A tryptophan on one strand of UPF0225 protein CWE24_11280 sits among the aromatic and aliphatic side chains of the target site, which is bordered by an acidic loop. A nanobody (VHH) directed at this site was mutated stepwise, and each variant was compared with the running best. All structures and effects reported here were predicted by a structural model and, although plausible, have not been tested experimentally.

Target sequence: MNKPVSKKCPCGGGKYAKCCEPFHTGTKLPRTPEELMRSRYSAYARGLTEYVRSSWHPSTLPEGLTLEDNPEWLQLQIIATGSHGNRGYVHFKAYFQVDDDIGVMEEQSHFVREQGRWYYLEGEVVDA

Starting nanobody: EVQLVESGGGLVQAGGSLRLSCVASGIIRLGDRLAWYRQPPGNERDWVATIRGFEKSYADSVKGRFTVSRDNAKNTLYLQMNSLEPEDTATYYCWDDRNKIWGQGTLVTVSS

Here is the predicted structure of the unmutated complex.
């Protein structure tokens, strides 16, 4: 079942058509870890499972990945980013709806660039 | 020190269902990677399913029959096993990737 598509990009970067849609359609490639992370967040929010899979580094891509329990994602907050050579990270909070409350997922995601493309490698919890 | 305790194993008929629980002594966070593994008699420990946040993944042999889930308020990981087959007979273990610990295991026996 398809949900109505908002014109706003889920990642908070403006209109979807001018923000993450070019990444999702393949007309542009993310040039930084932050761009890739934002595009992946938007893909999660829009249920674009194949984009999530294709942007994931093959060495760490989970077998049989599903997003059927995907929540309503409300907001993305980028806390910090960095890169050195072909490696990068993004520290973020992602907020989602849980019944009558708001949940938060805080993660430091790690990225690797190979053959000119950034890939998500893995993430770790950063709020102990 | 974090500990994991599995429960819910037992004897069940082929085609039946069983729900396993894994209770952690510490806080389980949404972002934690938790998994179920199983060790059939005389065999190595095989991966079954993983959950992290809202991402779930399954071994081909259980996809469509097993469902992993969690209740963070209860610090509990679950494995719902439906349409059980004799080949699912194994000791089932939970795994906490952040703390690098295993539970003690719970035996599931599926009879024909």
């Amino acid at each position: 079942m398809n949900k109505p598509v908002s014109k706003k990009c889920p990642c908070g970067g403006g209109k979807y058509a001018k923000c993450c849609e070019p990444f999702h359609t393949g007309t542009k490639l993310p040039r930084t870890p932050e761009e890739l992370m934002r595009s992946r967040y938007s893909a999660y929010a829009r249920g674009l499972t194949e984009y999530v899979r294709s942007s994931w580094h093959p060495s760490t891509l989970p077998e049989g990945l599903t997003l059927e329990d995907n929540p309503e994602w409300l907001q993305l907050q980028i806390i910090a980013t960095g890169s050195h050579g072909n490696r990068g990270y993004v520290h973020f909070k992602a907020y989602f709806q849980v019944d009558d409350d708001i949940g938060v997922m805080e993660e430091q995601s790690h990225f690797v660039r190979e053959q000119g493309r950034w890939y998500y490698l893995e993430g770790e919890v950063v709020d102990a | 020190e974090v500990q994991l305790v599995e429960s819910g194993g037992g004897l069940v008929q082929a085609g039946g269902s069983l729900r396993l629980s894994c209770v952690a002594s510490g806080i389980i966070r949404l972002g934690d990677r938790l998994a179920w593994y199983r060790q059939p008699p005389g065999n190595e420990r095989d991966w079954v399913a993983t959950i992290r946040g809202f991402e779930k993944s399954y071994a081909d042999s259980v996809k469509g029959r097993f469902t992993v889930s969690r209740d963070n308020a209860k610090n509990t990981l679950y494995l719902q096993m439906n349409s059980l087959e004799p080949e699912d007979t194994a000791t089932y273990y939970c795994w906490d990737d952040r703390n690098k610990i295993w539970g003690q295991g719970t035996l599931v026996t599926v009879s024909s």

Numbering is sequential along each chain and follows no antibody scheme. Mutated residues always belong to the binder, and the partners named for them belong to the target. Initially, the binder's CDR2 lay along the target's 62–71 loop and reached Tyr44, Trp73 and Glu107, while CDR1 touched Phe96, Met105 and the C-terminus.

The first variant had glutamine in place of Glu55 and glycine in place of Tyr58, both in CDR2. Glu55 had hydrogen-bonded to Tyr44 and rested against Trp56 and Leu65; Tyr58 had only grazed Glu63 and Gly64. The pair was computed to be unfavorable. No reliable pose emerged, and either a weakened hydrogen bond or a more flexible backbone could have been responsible.

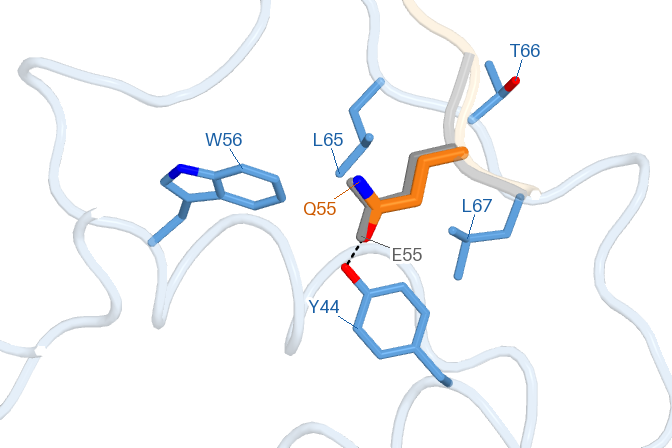
Glutamine in place of Glu55 near target Tyr44, Trp56 and Leu65, with the old side chain gray, the new one orange and target residues blue. These views use one predicted model apiece and draw its polar contacts as dashes; only those that persist from model to model count as bonds in the text.

Arginine was next placed in CDR1 instead of Gly31, which had lain at the edge of contact with Val125. Predicted binding was essentially unchanged, and the starting design was retained. Arg31 formed a salt bridge with Glu107 and lay against Met105 and Val125, and binder Arg52 and Lys56 gained polar contacts. Binder Leu30 lost Met105, however, which may have offset these gains.

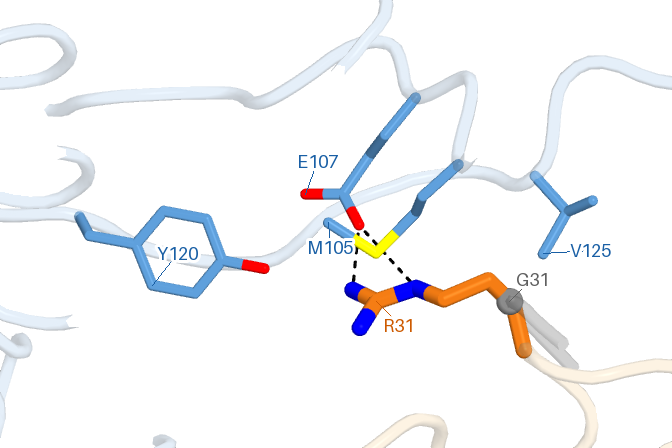
Arginine in place of Gly31, with target Met105, Glu107 and Val125.

Another variant combined tyrosine in place of Phe54 with tryptophan in place of Tyr58. Phe54 had been nested among Asp69, Pro71, Trp73 and Phe96, whereas Tyr58 was peripheral. This was a poorer predicted binder. The model could not place it with confidence, and the effects of the two enlarged side chains could not be separated.

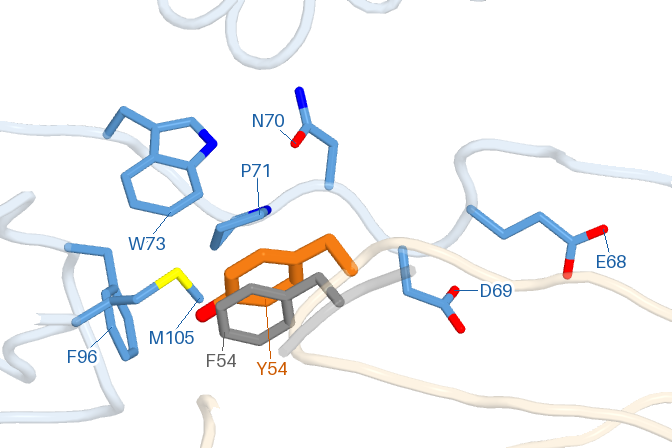
Tyrosine in place of Phe54, with target Asp69, Pro71, Trp73 and Phe96.

Two small CDR2 residues were then exchanged, with isoleucine in place of Gly53 and phenylalanine in place of Ser57. The glycine had scarcely reached Met105, and the serine had skimmed the loop from Pro62 to Leu65. The result was a better predicted binder and became the running best. Ile53 met Pro71 and Phe96, while Phe57 covered Trp56, Pro62 and Leu65. Binder Phe54 traded Phe96 for Tyr44 and Met105, and Lys56 added a salt bridge to Glu68. Greater burial of nonpolar surface probably helped, although neither mutation was tested alone.

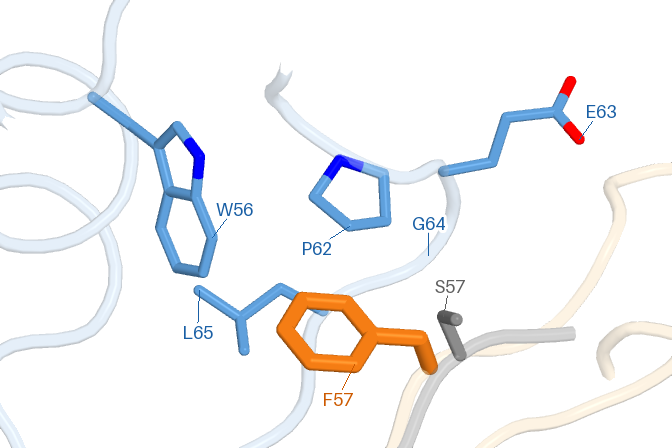
Phenylalanine in place of Ser57, with target Trp56, Pro62 and Leu65.

On this background, histidine was introduced in place of Arg52, the CDR2 residue that formed a salt bridge with Glu107. The mutation was computed to be strongly unfavorable, leaving no dependable pose. Histidine is shorter and mostly uncharged at neutral pH, so it probably could not maintain the ion pair.

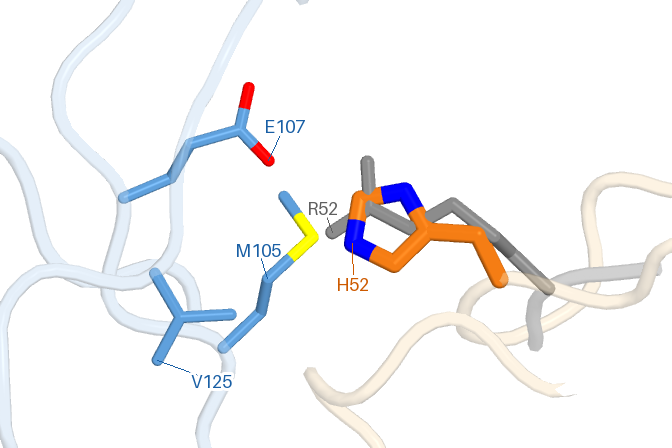
Histidine in place of Arg52, with target Met105, Glu107 and Val125.

Lysine in place of Arg33 in CDR1 was paired with aspartate in place of Phe57. Arg33 had made marginal contact with Tyr120 and Gly123, and Phe57 had lain on Trp56, Pro62 and Leu65. The variant was a much poorer predicted binder, with no well-defined complex. A carboxylate might be ill suited to a nonpolar patch beside Glu63, but a contribution from the lysine could not be excluded.

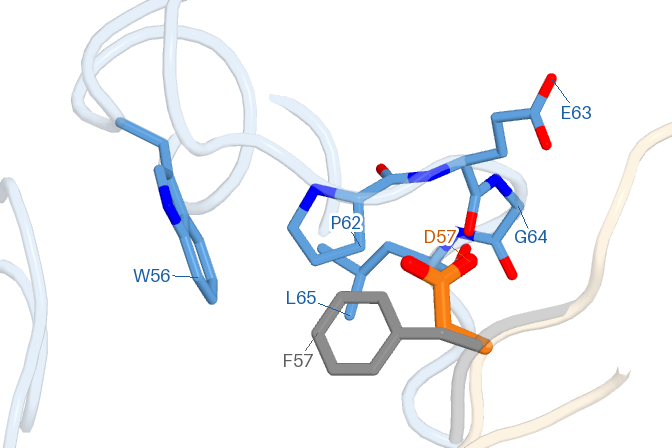
Aspartate in place of Phe57, overlaid on the earlier design's pose, with target Trp56, Pro62, Glu63 and Leu65.

Tyrosine was then tested in place of Glu55, which still touched and hydrogen-bonded to Tyr44. This single mutation was computed to be highly unfavorable, and the binder's position became uncertain. Tyrosine lacks the carboxylate that probably accepted the hydrogen bond, and its ring may also have been too bulky.

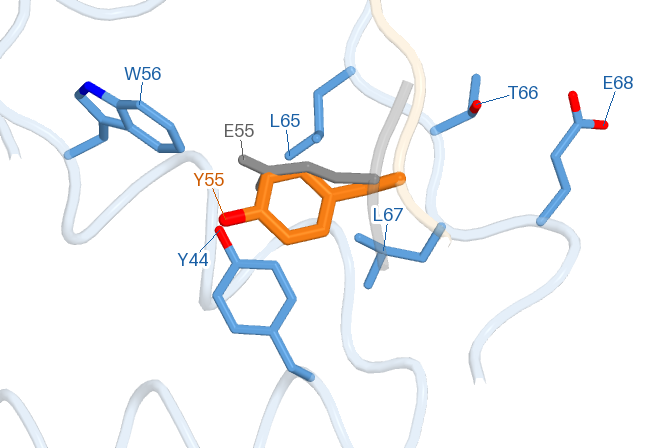
Tyrosine in place of Glu55, overlaid on the earlier design's pose, with target Tyr44, Trp56 and Leu65.

Asparagine in place of Arg52 again altered the partner of Glu107. It gave a far poorer predicted binder that could not be reliably positioned. As with histidine, the likely cause was the loss of both reach and positive charge, for which a short amide could not compensate.

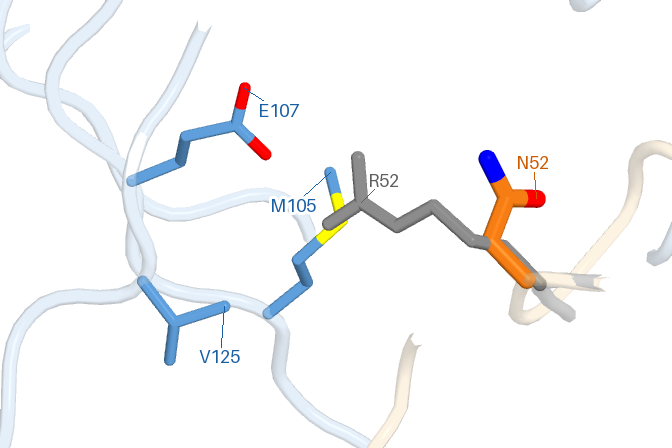
Asparagine in place of Arg52, with target Met105, Glu107 and Val125, overlaid on the earlier design's pose.

In CDR1, phenylalanine was put in place of Asp32, which had only brushed Val125. The computed effect was sharply unfavorable, and no convincing pose remained. So slight a contact did not explain the result; the aspartate may have supported the conformation of the binder's own loop.

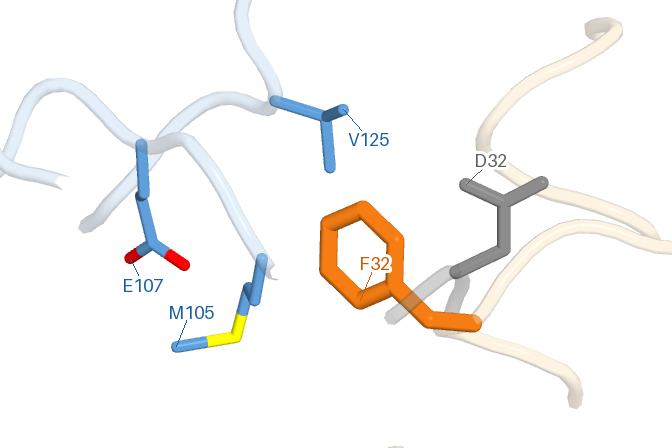
Phenylalanine in place of Asp32, overlaid on the earlier design's pose, with target Met105, Glu107 and Val125.

Serine in place of Arg52 was combined with tyrosine in place of Phe54. The arginine had paired with Glu107, and the phenylalanine had contacted Tyr44, Pro71, Trp73 and Met105. Together they were computed to be very unfavorable, without a settled binding mode. Loss of the salt bridge could have sufficed, given the single mutations at position 52, though the tyrosine may have added to the cost.

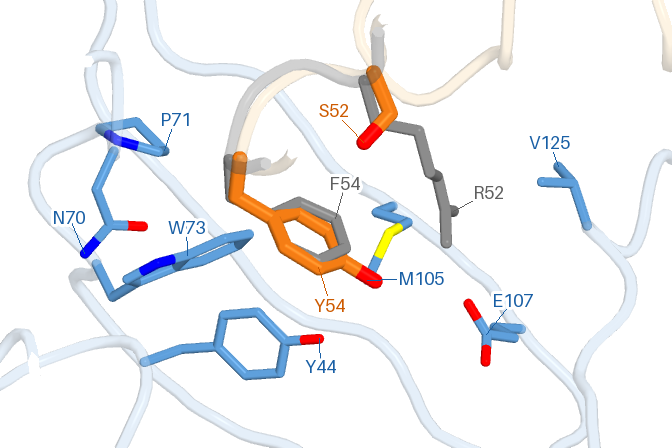
Tyrosine in place of Phe54 and serine in place of Arg52, with target Tyr44, Pro71, Trp73 and Glu107.

Proline was placed in CDR1 instead of Arg29, which in the running best formed a salt bridge with Asp127 and a hydrogen bond to the Val126 backbone. The mutation was computed to be roughly neutral and was not carried forward. Pro29 made no persistent contact with the target, suggesting that these interactions at the probably mobile, solvent-exposed C-terminus contributed little.

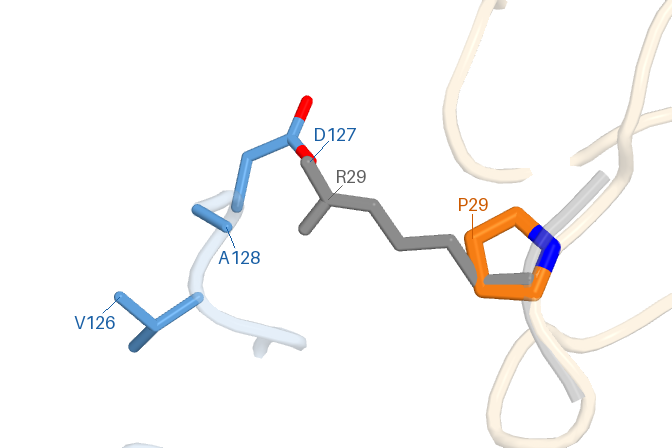
Proline in place of Arg29, with target Val126, Asp127 and Ala128.

Phenylalanine in place of Asp32 was also tested alongside histidine in place of Tyr58. Asp32 lay just within reach of Val125, and the Tyr58 backbone now hydrogen-bonded to those of Glu63 and Gly64. This variant was a much poorer predicted binder and lacked a reliable pose. Because Phe32 alone had been similarly costly, little could be inferred about the histidine.

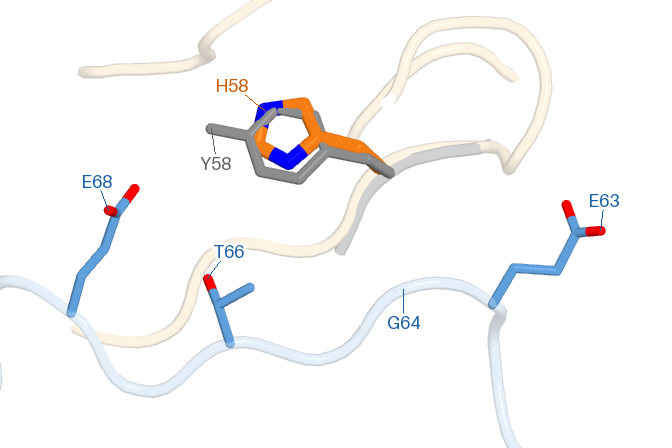
Histidine in place of Tyr58, overlaid on the earlier design's pose, with target Glu63 and Gly64.

A further variant carried glutamate in place of Phe54 and threonine in place of Lys56. Phe54 had occupied the pocket by Trp73, while Lys56 had formed salt bridges with Glu68 and Asp69 and a backbone hydrogen bond with Thr66. The combination was computed to be strongly unfavorable, and the model found no clear placement. Putting a charge into a nonpolar pocket and removing a cation from beside the acidic loop were both plausible causes.

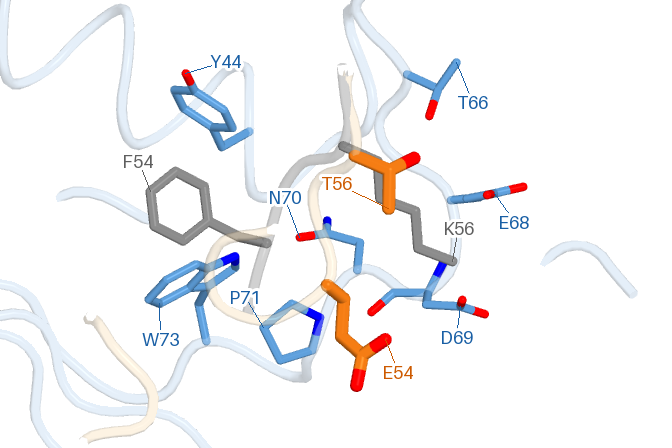
Glutamate in place of Phe54 and threonine in place of Lys56, overlaid on the earlier design's pose, with target Tyr44, Glu68, Asp69 and Trp73.

Tyrosine in place of Gly31 was paired with glutamine in place of Lys56. The glycine had been loosely adjacent to Met105 and Val125, and the lysine had bridged Glu68 and Asp69. A far poorer predicted binder resulted, again with an uncertain pose. Glutamine could not preserve the salt bridges, although crowding by the new ring was also possible.

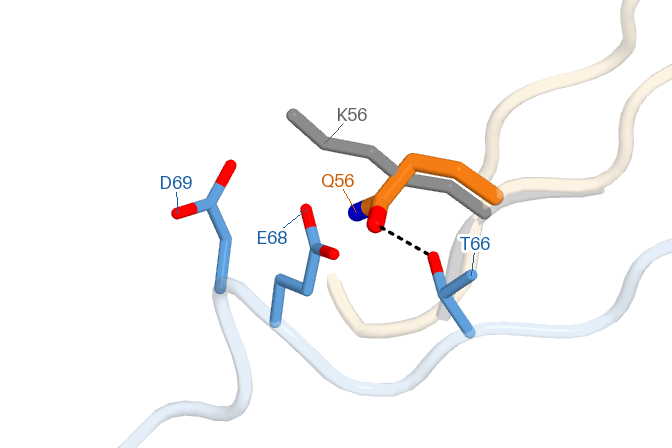
Glutamine in place of Lys56, with target Thr66, Glu68 and Asp69.

Aspartate in place of Gly31, near Met105 and Val125, was then combined with tyrosine in place of Phe54, the neighbor of Tyr44, Pro71, Trp73 and Met105. These mutations were computed to be unfavorable. Asp31 lay against Phe96 and Met105, while Tyr54 exchanged Met105 for Leu67 and Asn70. Desolvating the carboxylate or the hydroxyl may have outweighed the added contacts.

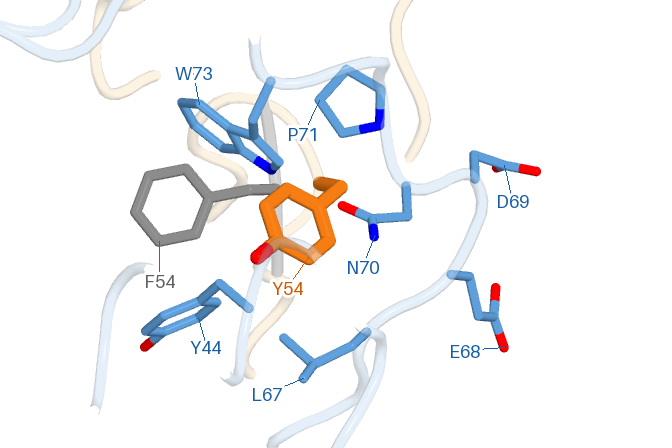
Tyrosine in place of Phe54, with target Tyr44, Leu67, Asn70, Pro71 and Trp73.

Serine was restored in place of Phe57, together with lysine in place of Ala59 in CDR2. Phe57 had covered Trp56, Pro62 and Leu65, and Ala59 had hardly reached Glu63. The variant was a better predicted binder and took over as the running best. Ser57 kept only Pro62, Lys59 remained at the margin of Glu63, and binder Glu55 gained contact with Leu65. These contacts did not clearly explain the gain, though added positive charge near an acidic loop may have helped. The ring at position 57 was evidently dispensable here.

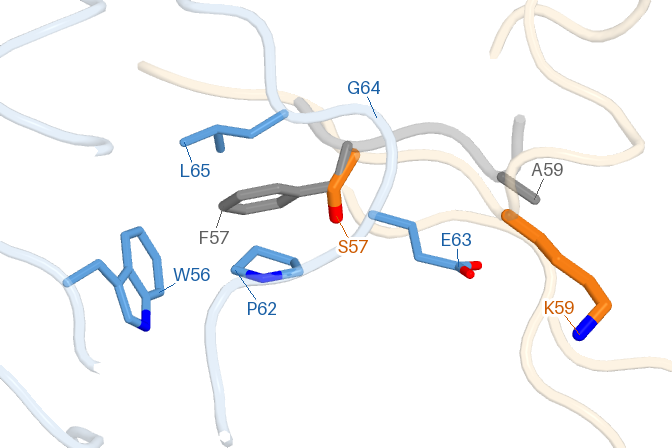
Serine in place of Phe57 and lysine in place of Ala59, with target Trp56, Pro62, Glu63 and Leu65.

Methionine was then introduced in place of Phe54, which in this design touched Tyr44, Trp73 and Met105. The mutation was computed to be favorable and was kept. Met54 contacted Tyr44, Leu67, Asn70, Pro71 and Trp73, and its backbone hydrogen-bonded to that of Glu68. Binder Ile53 gained Trp73 while losing Val98, and Arg52 settled against Met105. A flexible nonpolar chain probably fitted the pocket better than a rigid ring, letting the two backbones pair more closely.

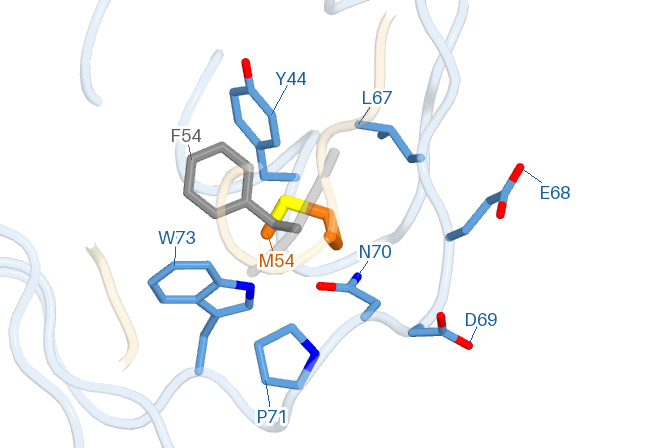
Methionine in place of Phe54, with target Tyr44, Leu67, Glu68, Pro71 and Trp73.

This variant was the best overall and a far better predicted binder than the starting design, with a confidently modelled interface. It differed from the start by isoleucine in place of Gly53, methionine in place of Phe54 and lysine in place of Ala59.

Final nanobody: EVQLVESGGGLVQAGGSLRLSCVASGIIRLGDRLAWYRQPPGNERDWVATIRIMEKSYKDSVKGRFTVSRDNAKNTLYLQMNSLEPEDTATYYCWDDRNKIWGQGTLVTVSS

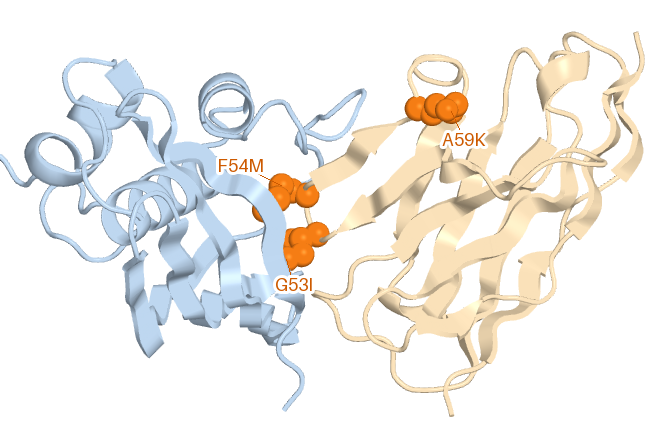
The final complex, with the target pale blue, the binder pale orange and side chains that differ from the start as orange spheres.

Overall, the predictions favored an interface carried by binder positions 52 to 56. At its center, they favored flexible, nonpolar methionine at 54, against the target's Tyr44, Leu67, Pro71 and Trp73. The accompanying isoleucine at 53, never tested alone, covered Pro71, Trp73, Phe96 and Met105. Around this core, the preferred residues were arginine at 52 for Glu107, glutamate at 55 for Tyr44 and, on evidence from paired mutations only, lysine at 56 for Glu68 and Asp69. Backbone hydrogen bonds from binder positions 54, 56 and 58 held CDR2 along the target loop. Serine at 57 and lysine at 59 were favored as a pair, whereas extra contacts from positions 29 and 31 brought no clear computed benefit. The predictions argued against short, neutral residues at 52, tyrosine at 55 and phenylalanine at 32. Less directly, they also argued against tyrosine at 54, loss of the charge at 56, and carboxylates placed on the target's nonpolar surface.